Fitting a nanobody to a dienelactone hydrolase family protein

The site on this Enterobacterales protein poses a mixed chemical problem: it contains charged and polar groups alongside methionines and aromatic rings. A binder has to cover nonpolar surface without leaving buried polar groups unpaired. All structures and binding effects here are computed estimates that only experiments could confirm.

Target: MNITQKKISYYCGATRLCGPLIYDADCQRLRPGIVLAPNMMGITASNIAQAIRVAEEGYIVLVADLYGLLPESAEQASAEMNALKDTNEERERMKAALRALAADPLTDTLRLGAMGFCYGGHCVLELARSGAPLRATVCIHGTLDTQRPAASGDIKGQVLVLNGAGDPFVTPEQIAQFSFEMASAGAGFQLINYAGTVHSFTYPRADVPGKMEYNETVSNHAFRTAFNVMDEAFA

Starting nanobody: QVQLQESGGGLVQPGGSLRLSCAASGSISSADSMGWYRQPPGKQREWVATINSEGKPYYADSVKGRFAISRDNAKNTVYLQMNDLKPEDTAVYYCNADWGGRSSWGQGTQVTVSS

Modelled complex:
Amino acid sequence: MNITQKKISYYCGATRLCGPLIYDADCQRLRPGIVLAPNMMGITASNIAQAIRVAEEGYIVLVADLYGLLPESAEQASAEMNALKDTNEERERMKAALRALAADPLTDTLRLGAMGFCYGGHCVLELARSGAPLRATVCIHGTLDTQRPAASGDIKGQVLVLNGAGDPFVTPEQIAQFSFEMASAGAGFQLINYAGTVHSFTYPRADVPGKMEYNETVSNHAFRTAFNVMDEAFA
Amino acid sequence: QVQLQESGGGLVQPGGSLRLSCAASGSISSADSMGWYRQPPGKQREWVATINSEGKPYYADSVKGRFAISRDNAKNTVYLQMNDLKPEDTAVYYCNADWGGRSSWGQGTQVTVSS
């Protein structure tokens, strides 16, 4: 196994975006492709490390460039997220990332999925809601609400939500509304609600008690579950 | 849910100034940040300025040195002082309050910079 990276440029309209494509260079066969949407901080070392972990499972992974820049602070990141969130451009950038991934010769275009963390979790759900040809969509500690709910037939594959039960950004009402949306849309859907767990539980440096906190045991369980669901969806 | 209302937009000549206000229907002291965003004609919404709960301001590169954001928690109001206005500053300006991933948005106020 030889996990390598190459930067690829792609466009959403006139906006140039650039993200790392991450894959096992020792494998020459077509493999399932995953668009990985990072948290609001963008394409950082932490988010690349998560993409490497996904690529080690035999996927080709494109880390989506949400903003076309790397934020220099949490405040800039939050502002860039607010500018993009719930706009048409948000979905178009996620579609552009999926097209860029699908264009790679190593990508099996019949086996595409998406995985996202925090804000990226919301982004991959928006991609699924948009009708993108995803066999699996995995939202990890991301918000579930939307301005444009899926209609019947919009969601093409399985949806997995991995949620911290104490996450202050994801209310019980959001979970109920999301479950209703998935049923109304006819989507296959699973949700795990991890007791004693809050936002950002997969990020080792998250340490804001009661709000954003790493949980190694839950993080490992969440990744194993995500890989199992993705493997099943791609079979 | 906090309602936000922008005011202070209008027509101004290049080099001129405007002050935008954003009045909130309730307390903004608990918001993680307050901010101004703008949508130029035919373009996507873009960030202009943010002020955090400690009163520290942040600016997009395109407005640094020309715009100043401030907040008055006692009045539940956020301001944007815009100086040295340019035609490219023409946009609908929106106020935002952010509670860590949940936002409230105003309806916007038009700013037009034209000779």
């Amino acid at each position: 196994m030889n996990i390598t990276q190459k930067k690829i440029s792609y466009y959403c309209g006139a906006t140039r975006l650039c993200g790392p494509l991450i894959y096992d260079a020792d494998c020459q066969r077509l493999r399932p492709g995953i668009v990985l949407a990072p948290n609001m901080m963008g394409i950082t070392a932490s988010n690349i490390a998560q993409a490497i972990r996904v690529a080690e499972e035999g996927y080709i992974v494109l880390v989506a460039d949400l903003y076309g820049l790397l934020p220099e602070s949490a405040e800039q990141a939050s502002a860039e997220m607010n500018a993009l969130k719930d706009t048409n451009e948000e979905r178009e950038r996620m579609k552009a990332a999926l097209r860029a991934l699908a264009a790679d010769p190593l990508t099996d275009t019949l086996r595409l999925g998406a995985m996202g963390f925090c804000y990226g979790g919301h982004c991959v759900l928006e991609l699924a809601r948009s009708g993108a040809p995803l066999r699996a969509t995995v939202c990890i500690h991301g918000t579930l609400d939307t301005q444009r709910p899926a209609a019947s037939g919009d969601i093409k594959g399985q949806v997995l939500v991995l949620n911290g039960a104490g996450d202050p950004f994801v209310t019980p009402e959001q979970i109920a509304q999301f479950s209703f949306e998935m049923a109304s849309a006819g989507a296959g859907f699973q949700l795990i609600n991890y007791a004693g767990t809050v936002h950002s539980f997969t990020y080792p440096r998250a340490d804001v008690p009661g709000k954003m906190e790493y949980n190694e045991t839950v993080s490992n369980h969440a990744f194993r579950t995500a890989f199992n669901v993705m493997d099943e969806a791609f079979a | 849910q906090v309602q936000l209302q922008e005011s202070g937009g209008g027509l101004v000549q290049p080099g001129g100034s405007l002050r935008l206000s954003c009045a909130a229907s309730g307390s903004i002291s608990s918001a993680d940040s307050m901010g101004w965003y703008r949508q130029p004609p035919g373009k996507q919404r873009e960030w202009v300025a943010t002020i955090n709960s400690e009163g520290k301001p942040y600016y997009a590169d395109s407005v640094k040195g020309r715009f100043a954001i401030s907040r008055d928690n006692a009045k539940n109001t956020v301001y944007l002082q815009m100086n040295d206005l340019k035609p490219e500053d023409t946009a609908v300006y929106y106020c935002n309050a952010d509670w860590g991933g949940r936002s409230s948005w105003g309806q916007g106020t038009q700013v037009t910079v034209s000779s």

Residues are numbered sequentially along each chain, not by an antibody scheme. At the start, the binder's framework lies against a target helix, with binder Tyr37 and CDR3 Asp98 both hydrogen-bonding to target Asn82. Each design is compared with the baseline, the best so far.

1. Problem: What does R102W do in CDR3? Solution: Predicted binding is greatly reduced. Binder Arg102 only grazes target Thr171 and Gln174, yet with tryptophan the complex cannot be modelled reliably. Those light contacts do not explain the loss.

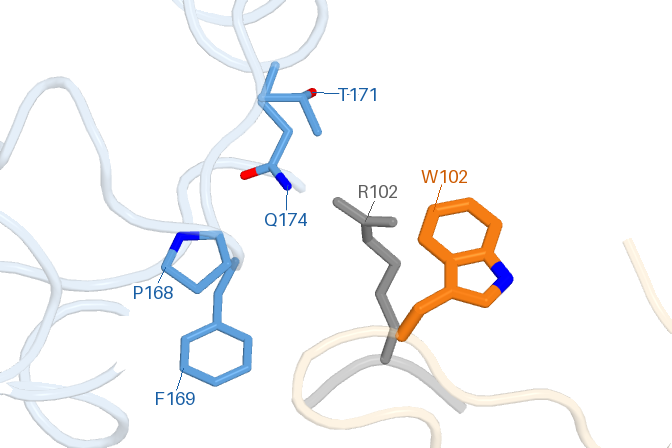
R102W laid onto the earlier pose near target Phe169, Thr171 and Gln174, with the old side chain gray, the new one orange and target residues blue. Dashes in these pictures mark polar contacts in a single prediction; a bond that most other predictions lack is treated as absent in the text.

2. Problem: How does Y58F fare in CDR2? Solution: This swap is expected to enhance affinity and becomes the baseline. Binder Tyr58 rests against target Glu75 and hydrogen-bonds to it, while phenylalanine keeps only the packing. The bond may not repay the cost of stripping water from both partners.

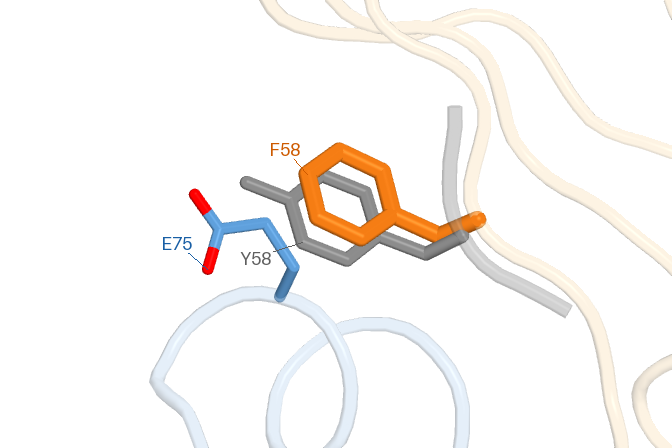
Y58F beside target Glu75.

3. Problem: What happens with F58Y/G100L/G101F? Solution: Predicted binding is greatly improved, and all three swaps carry forward. The CDR3 glycines hardly reached the target. Now Leu100 lies against target Met40 and Phe169, and Phe101 nestles among target Met40, Met81, Cys118, Thr143, Phe169 and His199. Binder Ser103 gains a hydrogen bond to target Asn82, and Tyr58 regains its bond to target Glu75. Filling a largely nonpolar pocket probably drives the gain, though this design cannot apportion the credit.

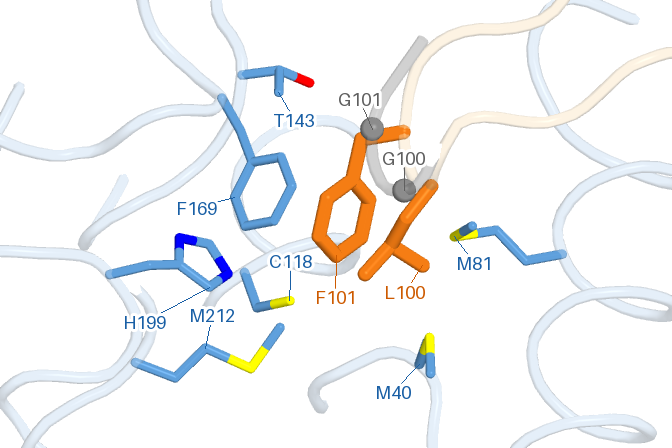
G100L and G101F among target Met40, Met81, Cys118, Phe169 and His199.

4. Problem: What follows from L100I, a swap between isomers? Solution: Predicted binding is sharply reduced. Ile100 still meets target Phe169 but loses Met40. Binder Phe101 also loses that methionine, and Ser103 its bond to target Asn82. Branching next to the backbone may shift the loop.

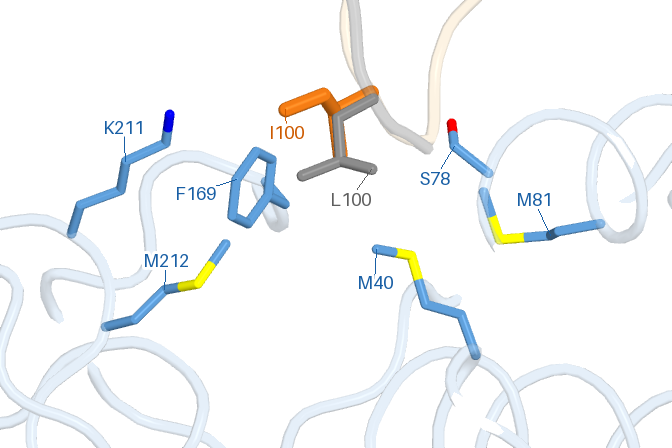
L100I near target Met40 and Phe169.

5. Problem: How does Y58K/L100I/F101W compare? Solution: The combination is expected to reduce affinity greatly. No dependable structure emerges to show what replaces the old contacts with target Glu75 and the pocket. Ile100 was already costly alone, so the effects of lysine and tryptophan remain unknown.

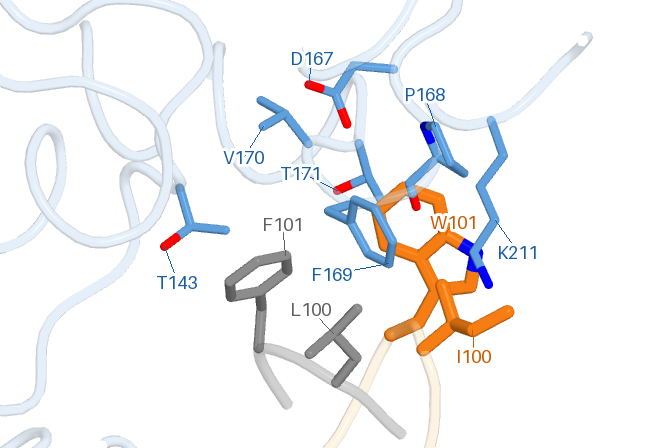
F101W and L100I laid onto the earlier pose near target Thr143, Pro168 and Phe169.

6. Problem: What comes of Y58H/D98N/F101G? Solution: Predicted binding is reduced. His58 touches target Glu75 without a hydrogen bond, Asn98 lacks aspartate's bonds to target Ser78 and Asn82, and Gly101 merely brushes target Phe169. Binder Leu100 also loses target Met40, and Ser103 its bond to Asn82. Both the emptied pocket and the missing polar links could contribute.

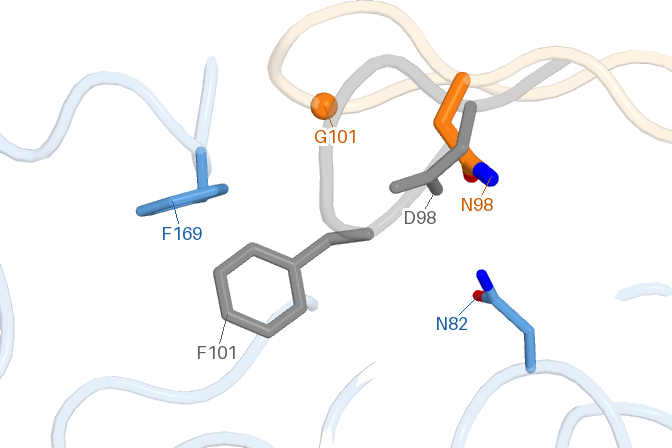
F101G and D98N near target Asn82 and Phe169, with the old binder laid onto the new pose.

7. Problem: What is the effect of F101V alone? Solution: A large reduction in affinity is expected. Binder Phe101 reached across the pocket, from target Met81 to His199, whereas the valine design cannot be placed with confidence. Valine is hydrophobic too, but its short, branched shape is probably a poor substitute.

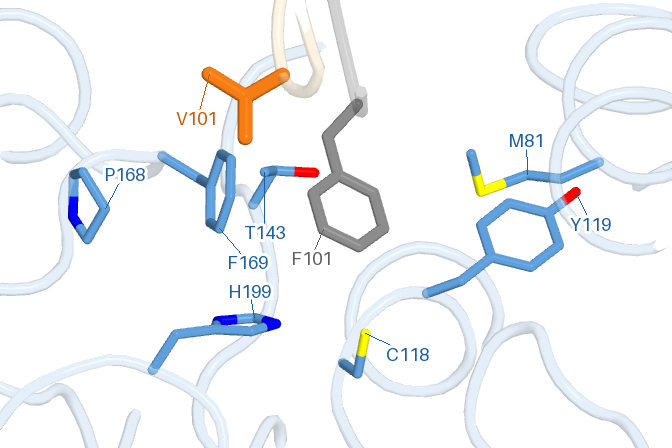
F101V laid onto the earlier pose among target Met81, Cys118, Phe169 and His199.

8. Problem: Where does L100F lead? Solution: Predicted binding is reduced. Phe100 keeps target Met40 and Phe169 and adds Met212, while binder Phe101 trades target Met40 for Tyr119. The larger ring may nudge its neighbor into a poorer fit, so added contact need not help.

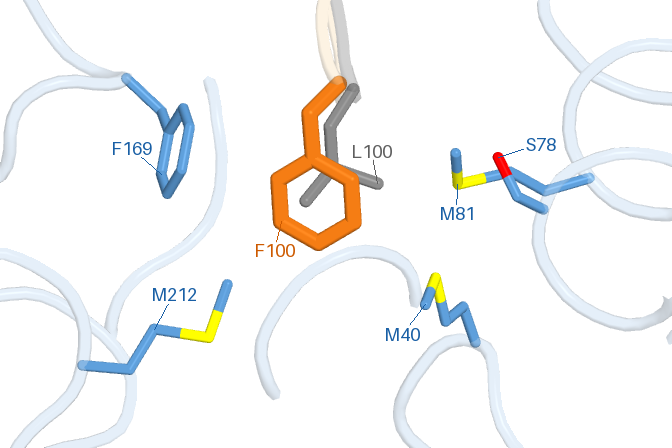
L100F among target Met40, Phe169 and Met212.

9. Problem: What does S103H do further along CDR3? Solution: It is expected to reduce affinity markedly. Binder Ser103 hydrogen-bonds to target Asn82, but histidine leaves the binding arrangement uncertain. Its ring may be too bulky where a small hydroxyl fits.

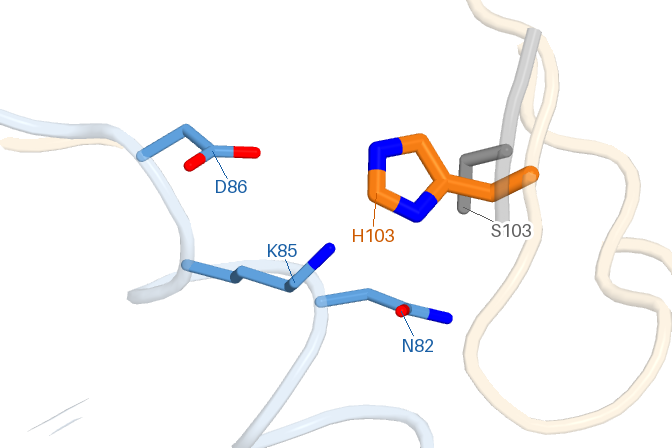
S103H near target Asn82, Lys85 and Asp86.

10. Problem: How does CDR3 respond to N96L/F101R/S103D? Solution: Predicted binding is greatly reduced, with no trustworthy model of the complex. The swaps replace Asn96, which skims target Asn82, Ser103, which bonds to it, and the pocket-filling Phe101. Burying arginine's charge could be costly, but no single swap can be blamed.

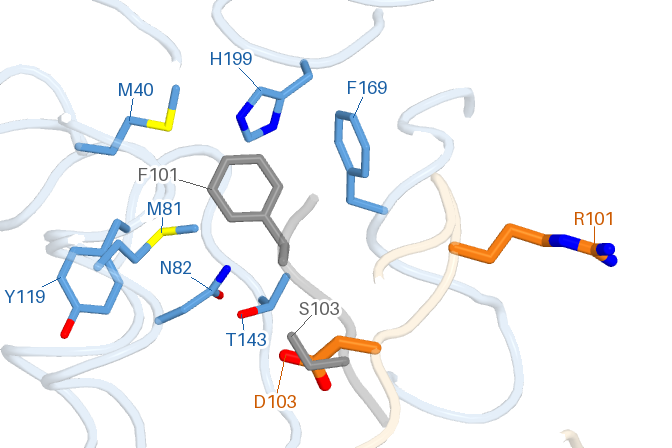
F101R and S103D laid onto the earlier pose near target Met81, Asn82 and Phe169.

11. Problem: What results from Y58S? Solution: Expected affinity is much reduced, and the binder's placement becomes doubtful. Serine keeps a hydroxyl but is probably too short to reproduce either the packing or the hydrogen bond of Tyr58 with target Glu75.

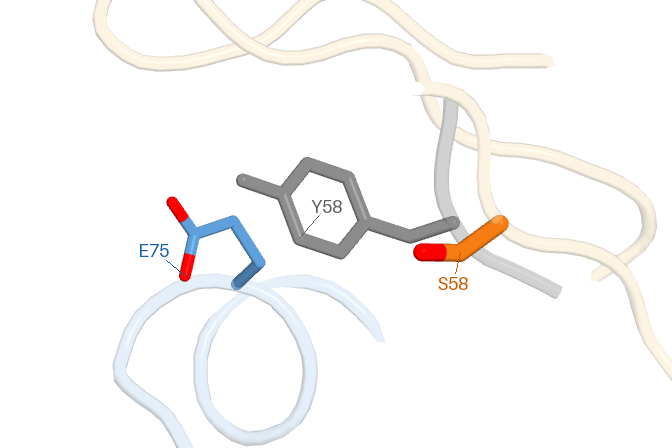
Y58S beside target Glu75.

12. Problem: How does Y58F fare with Leu100 and Phe101 present? Solution: Predicted binding is improved, making this the baseline. Again the ring stays against target Glu75 while the hydrogen bond goes. Together with the serine result, this suggests that the ring is the useful part of tyrosine here.

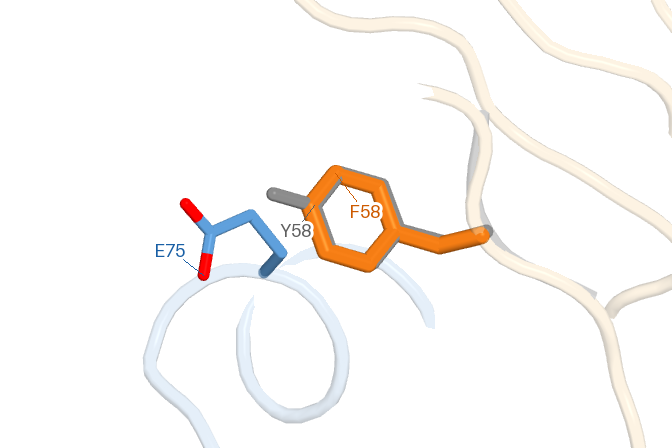
Y58F next to target Glu75.

13. Problem: What does T50V/F58Y/F101L bring? Solution: These swaps are expected to reduce affinity. In CDR2, Val50 lightly touches target Glu75 as well as Ala79, and Tyr58 bonds to Glu75 again. Leu101 stays in the pocket, losing target Met40 but gaining Thr143 and a backbone hydrogen bond to Lys85. Binder Trp47 and Asn52 add bonds to target Glu80 and Glu75, respectively. The extra bonds bring no net benefit, though the return to tyrosine prevents pinning the loss on leucine or valine.

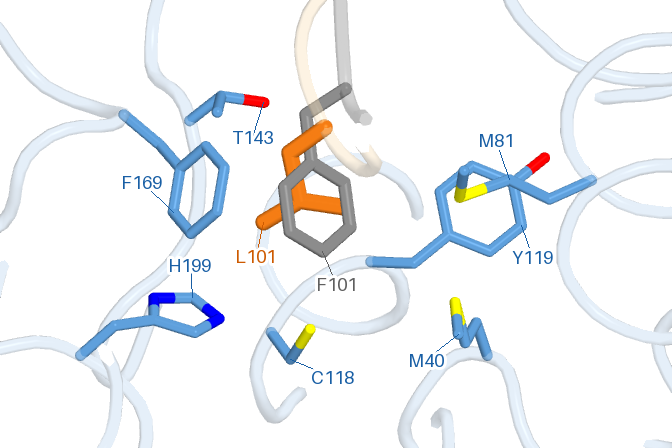
F101L among target Met40, Met81, Thr143, Phe169 and His199.

14. Problem: What about T50Y? Solution: Predicted binding is strongly reduced. Binder Thr50 sits just within reach of target Ala79, and tyrosine yields no convincing complex. There may be too little room for a ring against this helix.

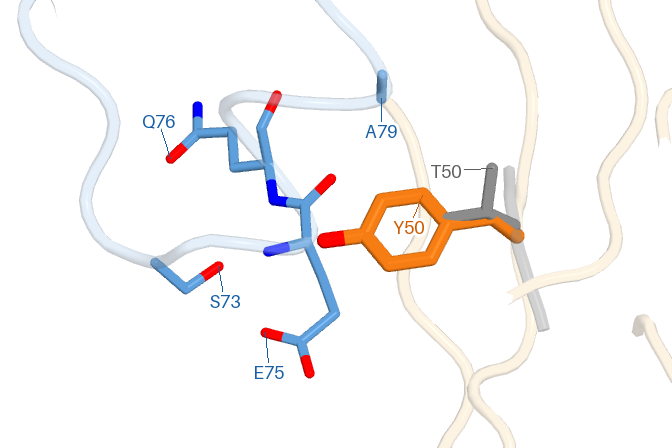
T50Y near target Glu75, Gln76 and Ala79.

15. Problem: What does D32R do in CDR1? Solution: It is expected to enhance affinity and joins the baseline. Binder Asp32 had no lasting target contact, whereas Arg32 hydrogen-bonds to target Ser78. Binder Asp98 gives up its bond to that serine, and Trp47 loses target Gln76. Arginine's reach, and perhaps its positive charge near an acidic helix, may outweigh those losses.

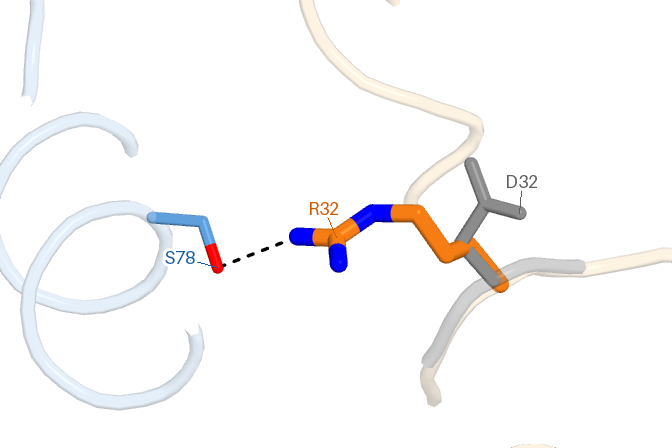
D32R beside target Ser78.

16. Problem: How does F58N compare? Solution: Predicted binding is reduced. Binder Phe58 lay against target Glu75, while asparagine makes only glancing contact with target Ser73, Glu75 and Gln76. A small amide apparently cannot replace the ring's broad surface.

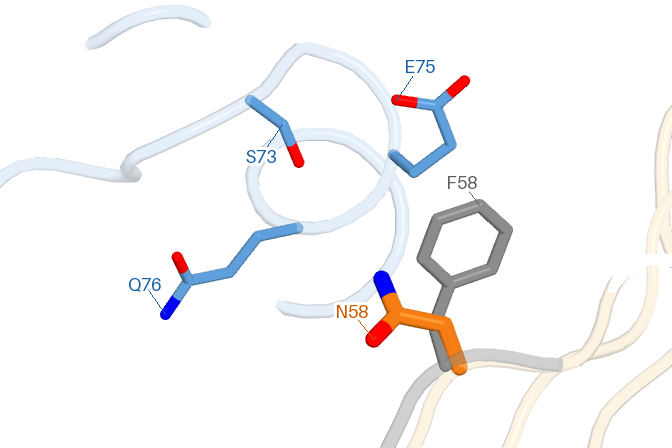
F58N near target Ser73, Glu75 and Gln76.

The best overall is design 15, which carries D32R/Y58F/G100L/G101F. Its interface is modelled with confidence, and its predicted binding is greatly improved over the start.

Final nanobody: QVQLQESGGGLVQPGGSLRLSCAASGSISSARSMGWYRQPPGKQREWVATINSEGKPFYADSVKGRFAISRDNAKNTVYLQMNDLKPEDTAVYYCNADWLFRSSWGQGTQVTVSS

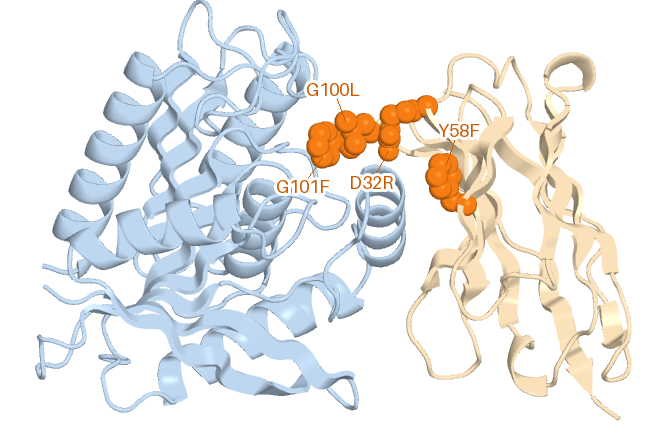
The final complex, with the target pale blue, the binder pale orange and side chains that differ from the start as orange spheres.

For this target, the predictions favor a hydrophobic CDR3 tip: leucine at binder position 100 against target Met40 and Phe169, and phenylalanine at 101 in the pocket lined by target Met81, Cys118, Thr143, Phe169 and His199. Along the helix, they favor a ring without a hydroxyl at binder 58, against target Glu75, and arginine at 32 to reach target Ser78.

The best design also keeps its original grip on the helix. Binder Tyr37, Asp98 and Trp105 surround target Asn82, Trp47 covers target Ala79, Arg45 bonds to the target backbone, and Gln44 meets target Glu89. The predictions argue against isoleucine or phenylalanine at binder 100, valine at 101, small polar residues at 58, tryptophan at 102, and bulky rings at 50 or 103.